# Substitutions in a nanobody directed at an IstB-like protein

The binder, a nanobody (VHH), covered a surface of helix, strand and loop on the IstB-like ATP-binding domain-containing protein of Lactococcus lactis subsp. cremoris. The sequence used may represent a single domain. All structures and binding outcomes described here were computed, not measured.

Target sequence: MAFAKEVSEYYYTGGEGNTVVSGPAGTGKSHLAMSILKDCLQHTDLTVIFASWSEVLHLIKDSFDNKDSFYSTEYFMEVFRNTDLLVIDDIGSEKITEWSMSLLTEVLDARTKTIITTNLKSDEIRKKYHNRTYSRLFRGIGKKHSILKILKISVLVNCHSRRKQ

Starting nanobody: QVQLQESGGGLVQAGGSLRLSCAASGTKFRIYVMGWYRQAPGKERELVASILISGSTKYADSVKGRFTISRDNAKNTVYLQMNSLKPEDTAVYYCAVPDLGGVRIVGFPDYWGQGTQVTVSS

Modelled complex:
Amino acid sequence: MAFAKEVSEYYYTGGEGNTVVSGPAGTGKSHLAMSILKDCLQHTDLTVIFASWSEVLHLIKDSFDNKDSFYSTEYFMEVFRNTDLLVIDDIGSEKITEWSMSLLTEVLDARTKTIITTNLKSDEIRKKYHNRTYSRLFRGIGKKHSILKILKISVLVNCHSRRKQ
Amino acid sequence: QVQLQESGGGLVQAGGSLRLSCAASGTKFRIYVMGWYRQAPGKERELVASILISGSTKYADSVKGRFTISRDNAKNTVYLQMNSLKPEDTAVYYCAVPDLGGVRIVGFPDYWGQGTQVTVSS
């Protein structure tokens, strides 16, 4: 909660760069990402979207053969380009293809700030994605004045959860 | 909830024209796509035309060149100019938008208007 408020405030006060939230399944990554968006909505009139990556890909694929679908690539690019704060939830759980990787890179290129959640560790991301995509995911990480670069929930959960349990 | 108010339907002679309009209200969020579907008796609902907030358009093959979709982003209003109408264009025409709330999972249910009847007599 307090960390979600810190990340939210970083972004709604003009912070840039991406935040990658990684950790094992069931560690509360999506809940944390949602809490960041909810806090942003409580303090601002900014637009926020929480998008399941696998659902986005499914809807786009469906639109290839479904002439009646609104959910084209163009539609999602318009939504993602114009949303003030975006969460892309659970990358790496989908079948990673050249197409899906290219689309993810295009989304990240169209934005200055994006929150990404994943079950993959940093080295697994590097193995499964092209260097270009990896670079885009971690854009802004390593700059001296950016404090919100990589969030490893597995470290926080291991420390706090094991004390309680 | 999004409210959709359609107008402009009616009875028209073949070769004639109609202009449909639909105003969306009841949301503080941008409406990134708006469109028209139609349903003829005994048939399934089909997409007629859609328009993105950027102005990019999509048309069913059966209406291409005869129908023109446009939108006024300031009024959240979409229009369908229907020219050179044919009896096979007879249908109930529905305005539709997707539901994109503040904090939403993509793929939310669409909102539909009540429909407006277009009847083209031969």

Residues are numbered sequentially along each chain, not by an antibody scheme. At the start, the framework and CDR2 met the target loop at K67–F70, CDR1 and CDR2 lay against the target helix spanning E74–N82, and CDR3 reached the target strand at I49 and F50. Each variant was made from, and compared with, the template, meaning the best design up to that point. All substitutions are in the binder.

1. G35→M, in CDR1, ranked worse. Glycine had only grazed target F70, and the variant could not be placed reliably on the target. There may be too little room beside that ring for a long side chain.

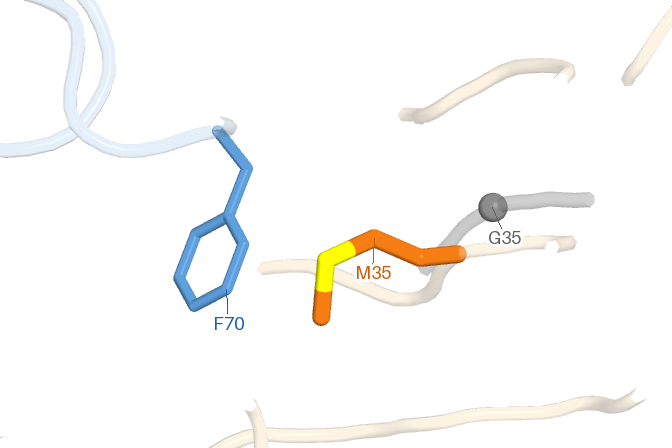
G35→M near target F70, with the old side chain gray, the new one orange and target residues blue. Here and below, any dashes link polar atoms that lie close in one sampled model; the text follows the consensus of the predictions, so the two can differ.

2. K58→Q, in CDR2, gave a poorer predicted binder. The lysine had hydrogen-bonded to the backbone of target K67. Glutamine is shorter and uncharged and may not sustain that bond, although no dependable complex emerged to show this.

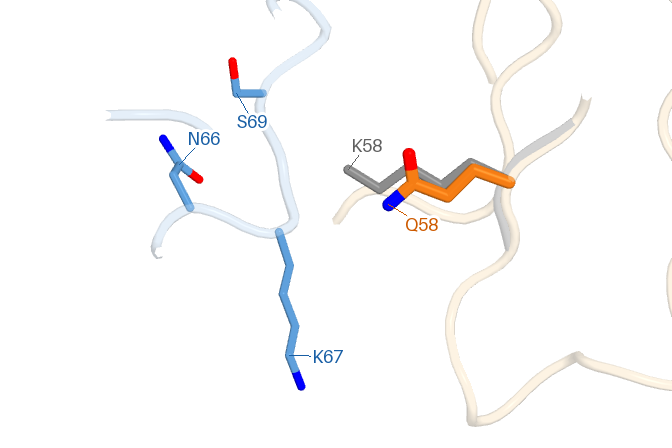
K58→Q with target N66, K67 and S69, the variant overlaid on the template's pose.

3. V106→A, in CDR3, ranked better and became the template. Valine had brushed target I49 and F50, whereas alanine made no persistent contact. The binder settled into a different position, where its I105 gained contact with target F76. The smaller side chain may have helped by letting its neighbor reach this hydrophobic surface.

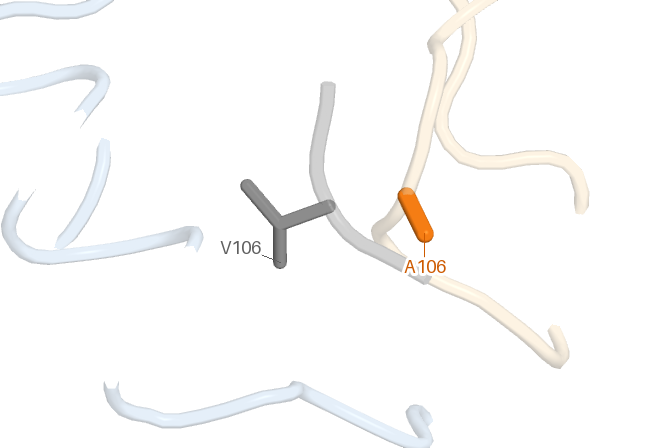
V106→A, with the earlier binder overlaid on the new pose and no target residue near enough to draw.

4. V33→I + L52→R + R104→V + I105→K ranked far worse, and no reliable binding mode was found. In the template, V33 (CDR1) lay against target F70 and Y75, and L52 (CDR2) against target E74 and Y75. In CDR3, R104 made only marginal contact, but I105 sat among target I49, F76 and F80 and formed a backbone hydrogen bond with target F50. Burying a lysine there would be costly, though no single substitution could be blamed.

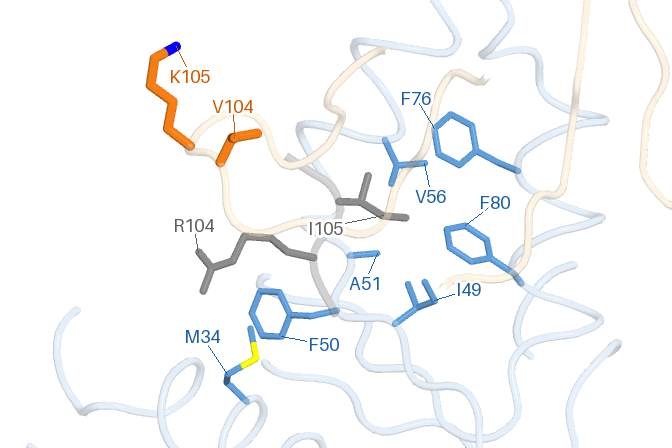
I105→K and R104→V with target residues including I49, F50, F76 and F80, the variant overlaid on the template's pose.

5. Y32→R, in CDR1, was expected to hurt greatly. The tyrosine had rested on target Y75, E78, V79 and N82, and with arginine the binder's placement became uncertain. A broad ring probably covers this helix face better than a flexible, charged chain, despite the nearby glutamate.

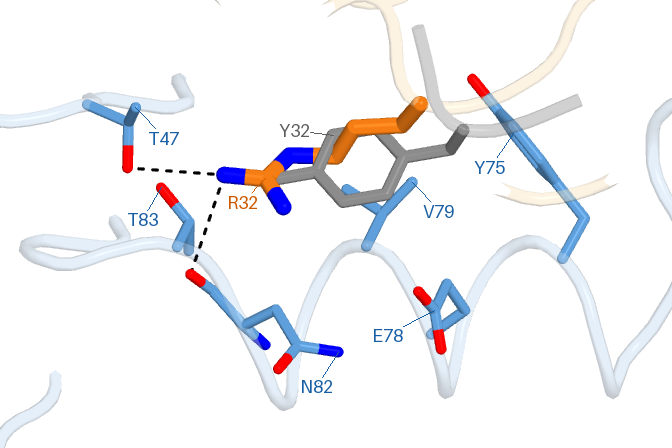
Y32→R beside target Y75, E78, V79 and N82.

6. K28→T + P98→L + V103→I + F108→G produced a much poorer predicted binder. K28 (CDR1) had no lasting contact. In CDR3, P98 had lain against target F70 and Y71, F108 against target Y71, and V103 against target M34, with a backbone bond to target F50. The variant had no trustworthy pose. Removing both a proline and an aromatic ring may have loosened the loop, but the effects were not separated.

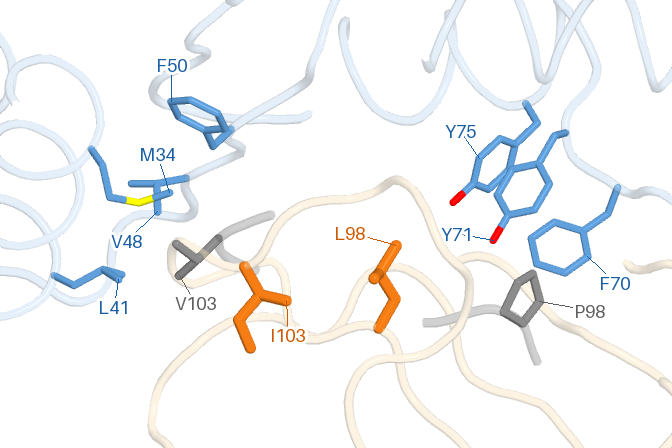
V103→I and P98→L with target residues including M34, F50, F70 and Y71.

7. F108→P, in CDR3, ranked about level with the template and was not kept. The ring's contact with target Y71 gave way to a backbone hydrogen bond to the same residue. Binder S54 gained a backbone bond to target E78, while binder Y32 lost touch with target Y75. These gains and losses may have cancelled.

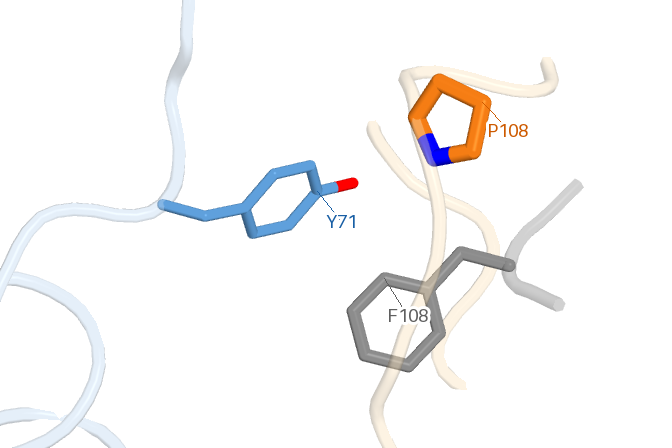
F108→P beside target Y71, with the earlier binder overlaid on the new pose.

8. With I53→L + P98→I + I105→D + F108→G, the modelled interaction got far weaker, and no credible complex was obtained. I53 (CDR2) had only skimmed target E78, but the CDR3 changes altered both residues lying on target Y71 and put a carboxylate where I105 had met target I49, F76 and F80. Charge in that hydrophobic patch was one plausible cause among several.

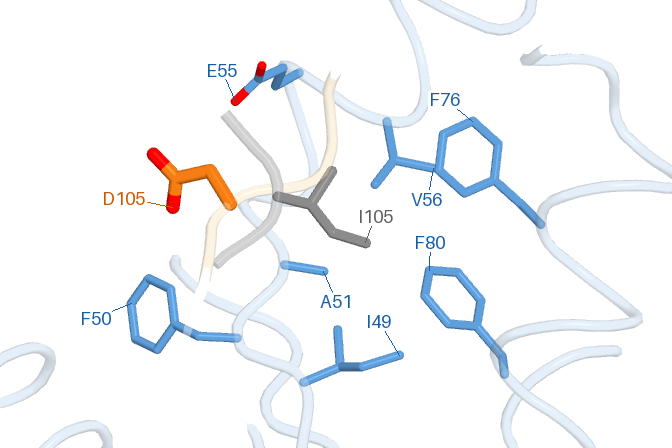
I105→D with target residues including I49, E55, F76 and F80.

9. P98→M + G102→M + V103→I + R104→L, all in CDR3, ranked far worse. G102 had lightly touched target V48 and I49, and R104 target M34 and F50, flanking the backbone bond from V103 to target F50. Added bulk along this strand or against target F70 and Y71 may have displaced the loop, but the variant's pose was too uncertain to tell.

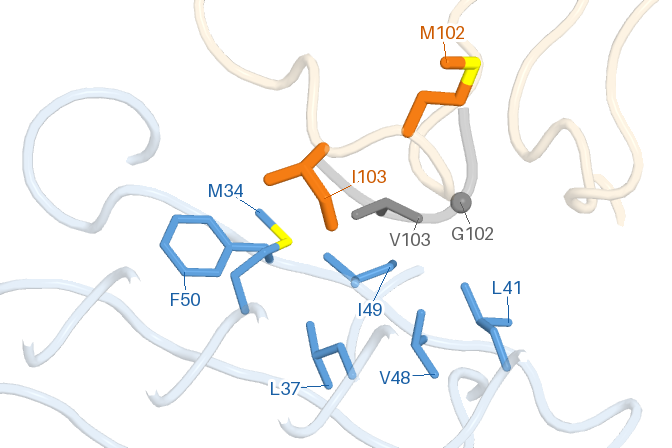
V103→I and G102→M with target M34, L37, L41, V48, I49 and F50.

10. F29→Y, in CDR1, was expected to help and was carried forward. Phenylalanine had contacted target L41. Tyrosine instead lay against target T47 and hydrogen-bonded to the backbone of target V48. The added hydroxyl probably gave the ring a polar anchor on the target strand.

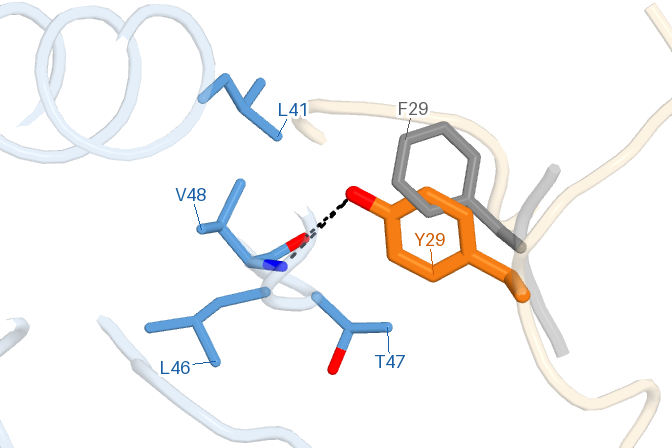
F29→Y with target L41, L46, T47 and V48.

11. P98→K, in CDR3, made the modelled interaction much weaker. Proline had by now been nestled against target F70, Y71 and Y75, and the lysine variant found no settled position. A long, charged side chain likely fitted poorly in this aromatic cluster.

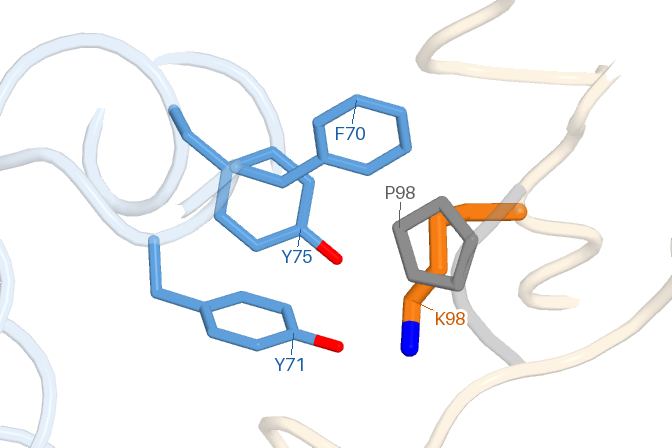
P98→K with target F70, Y71 and Y75.

12. Y32→W + V33→E + G35→Q + S56→T ranked far worse. The binder moved, and W32 contacted target T47, I49, V79 and T83, leaving target Y75, E78 and N82. E33 hydrogen-bonded to target Y75 in place of valine's nonpolar contacts with target F70 and Y75. Q35 only grazed target Y71, and T56 (CDR2) bonded to target E78 where serine had bonded to target E74. Framework Y37 also lost its hold on target D68. The new contacts apparently did not make up for those disrupted.

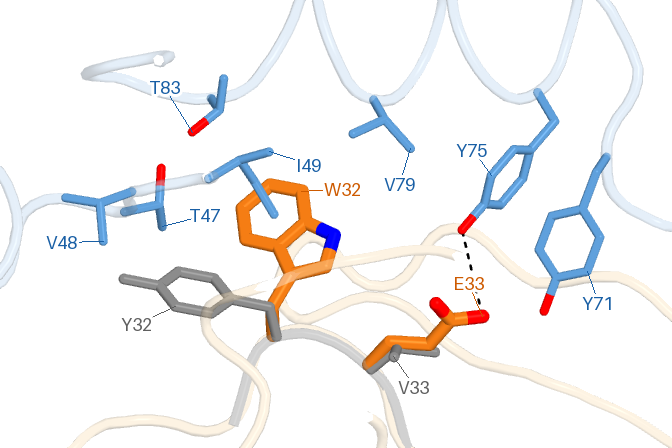
Y32→W and V33→E with target residues including T47, I49, Y75 and V79, the earlier binder overlaid on the new pose.

13. I105→Y + D110→I, both in CDR3, gave a better predicted binder, which became the template. Y105 kept the contacts that isoleucine then had with target M34 and F50, extended to target S30 and H31, and hydrogen-bonded to the histidine. I110 replaced a hydrogen bond to target Y71 with nonpolar contact. Binder R30 also gained a bond to target N82, and binder F108 reached target V56. Either substitution could have helped by burying more surface.

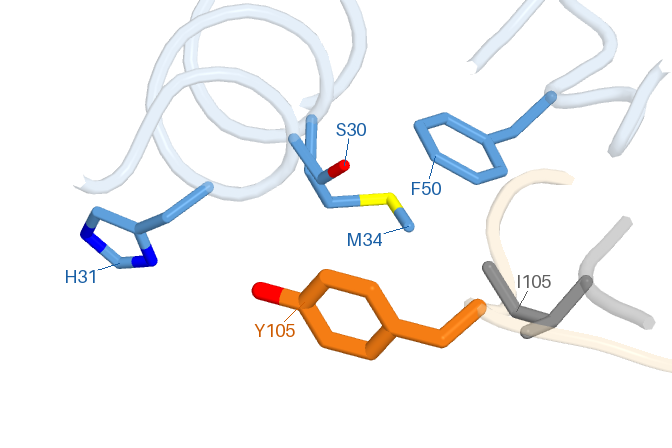
I105→Y with target S30, H31, M34 and F50.

14. L52→V + S56→R + K58→E + R104→F was expected to hurt severely, and the binder could not be placed with confidence. S56 and R104 had made only light contacts. Shortening L52 may have reduced coverage of target E74 and Y75, and glutamate could not donate the hydrogen bonds K58 had made to the backbone of target K67 and S69. The individual contributions remained unresolved.

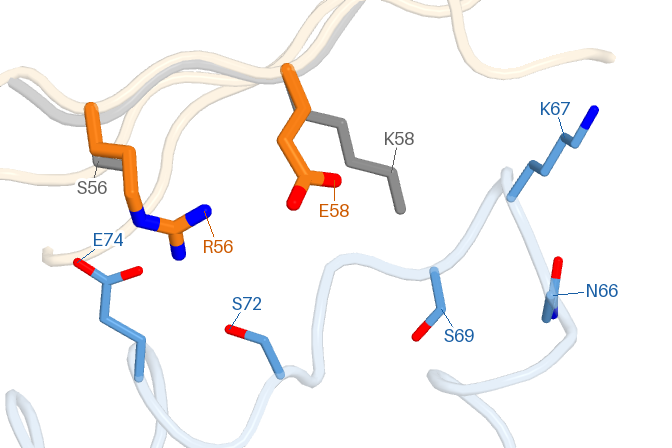
K58→E and S56→R with target N66, K67, S69, S72 and E74, the variant overlaid on the template's pose.

15. Y32→W + L100→F + R104→I + G107→K ranked worse. W32 kept target E78, V79 and N82 but lost target Y75. In CDR3, F100 only brushed target I49, where leucine had fitted against target I49 and V79. I104 remained marginal, and K107 lost glycine's backbone bond to target E55 without forming a salt bridge. Binder Y29 also came away from target T47 and V48. The larger side chains seemed to fit less closely.

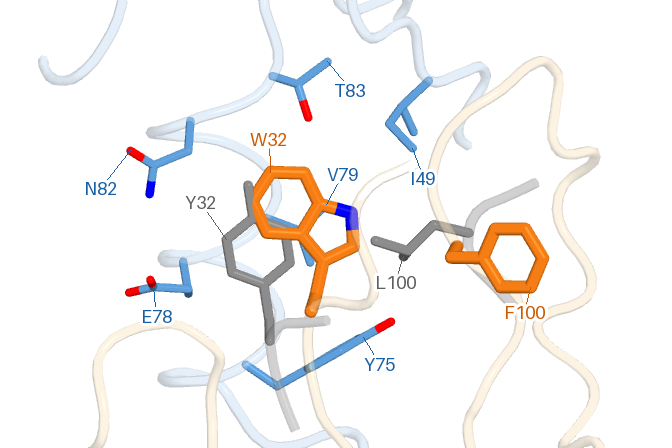
Y32→W and L100→F with target I49, Y75, E78, V79, N82 and T83.

16. Y32→R, tried again on the newer template, gave a poorer predicted binder. Arginine touched target N82 and bonded to its backbone, but gave up target Y75, E78 and V79. Binder K28 gained a salt bridge to target D45, while binder E46 approached the like charge of target D68 and binder Y29 lost its bond to target V48. Reduced coverage of the helix probably contributed.

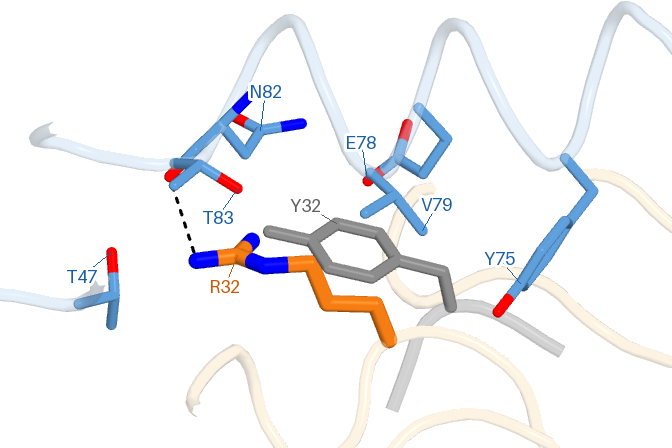
Y32→R with target T47, Y75, E78, V79, N82 and T83.

17. Y32→K + V97→I weakened the modelled interaction greatly. K32 retained only target V79 and N82, and I97 (CDR3) skimmed target F70 as valine had. The same salt bridge, like-charge approach and lost Y29 bond appeared as in variant 16, and binder L100 left target V79. That resemblance suggested position 32 as the main cause, without isolating it.

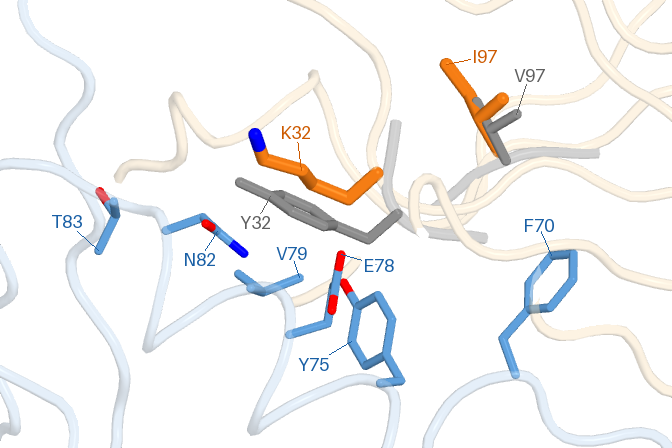
Y32→K and V97→I with target F70, Y75, E78, V79, N82 and T83.

18. I53→R + P98→V + G102→D + V103→I ranked better and was adopted. V98 preserved proline's contacts with target F70, Y71 and Y75, perhaps being compact enough where leucine, isoleucine, methionine and lysine were not. I103 kept target M34 and L37 and exchanged target K38 for the hydrophobic L41 and V48. R53, like isoleucine, only grazed target E78, and D102 had no stable contact. Binder L52 and S54 gained contacts with target E78, although binder R30 and G107 lost their bonds to target N82 and E55. Closer hydrophobic fit was a plausible explanation, but V103→I had also appeared in two much poorer variants and could not be credited alone.

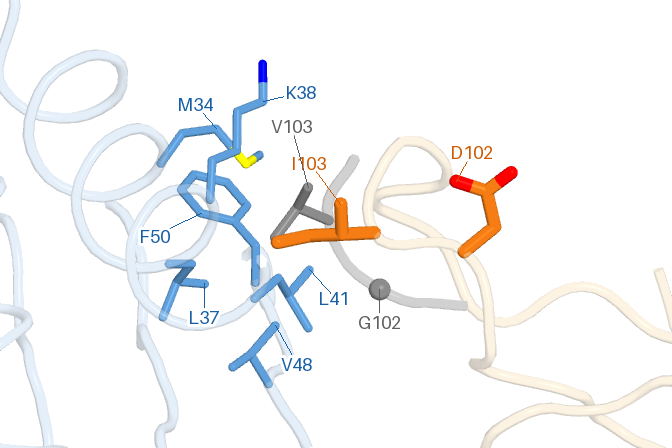
V103→I and G102→D with target M34, L37, K38, L41, V48 and F50.

Variant 18 was the best design overall. It ranked far better than the start and had a confidently predicted interface, carrying F29→Y + I53→R + P98→V + G102→D + V103→I + I105→Y + V106→A + D110→I.

Final nanobody: QVQLQESGGGLVQAGGSLRLSCAASGTKYRIYVMGWYRQAPGKERELVASILRSGSTKYADSVKGRFTISRDNAKNTVYLQMNSLKPEDTAVYYCAVVDLGDIRYAGFPIYWGQGTQVTVSS

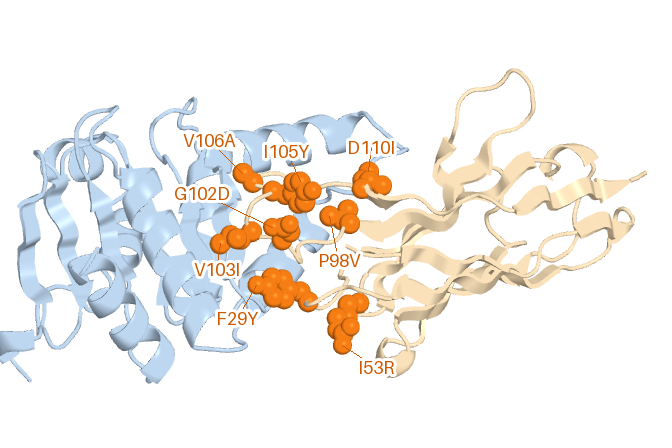
The final complex, with the target pale blue, the binder pale orange and side chains that differ from the start as orange spheres.

The predictions favored nonpolar coverage of the target's aromatic cluster, F70, Y71 and Y75, supplied by binder V33, L47, L52, A96, I110 and a compact proline or valine at 98. On the adjoining target helix they favored tyrosine at binder position 32, with L100 bridging target I49 and V79. Binder I103 covered the patch at target M34, L37, L41 and V48. Binder F108 finally reached target V56, L59, Y71, F76 and F80, although proline had been tolerated there earlier. Isoleucine or tyrosine suited binder position 105, though Y105 was not among the main final contacts, and alanine was preferred to valine at 106.

Around this core, the predictions favored hydrogen bonds from binder Y29, Y37 and K58 to the target backbone at V48, D68 and K67/S69, respectively, with binder S54 and S56 engaging target E78 and E74. Single substitutions argued against arginine at binder position 32, methionine at 35, glutamine at 58 and lysine at 98. Combined substitutions suggested, less firmly, avoiding tryptophan or lysine at 32, charge at 33 or 105, side chains larger than valine at 98, and glycine at 108.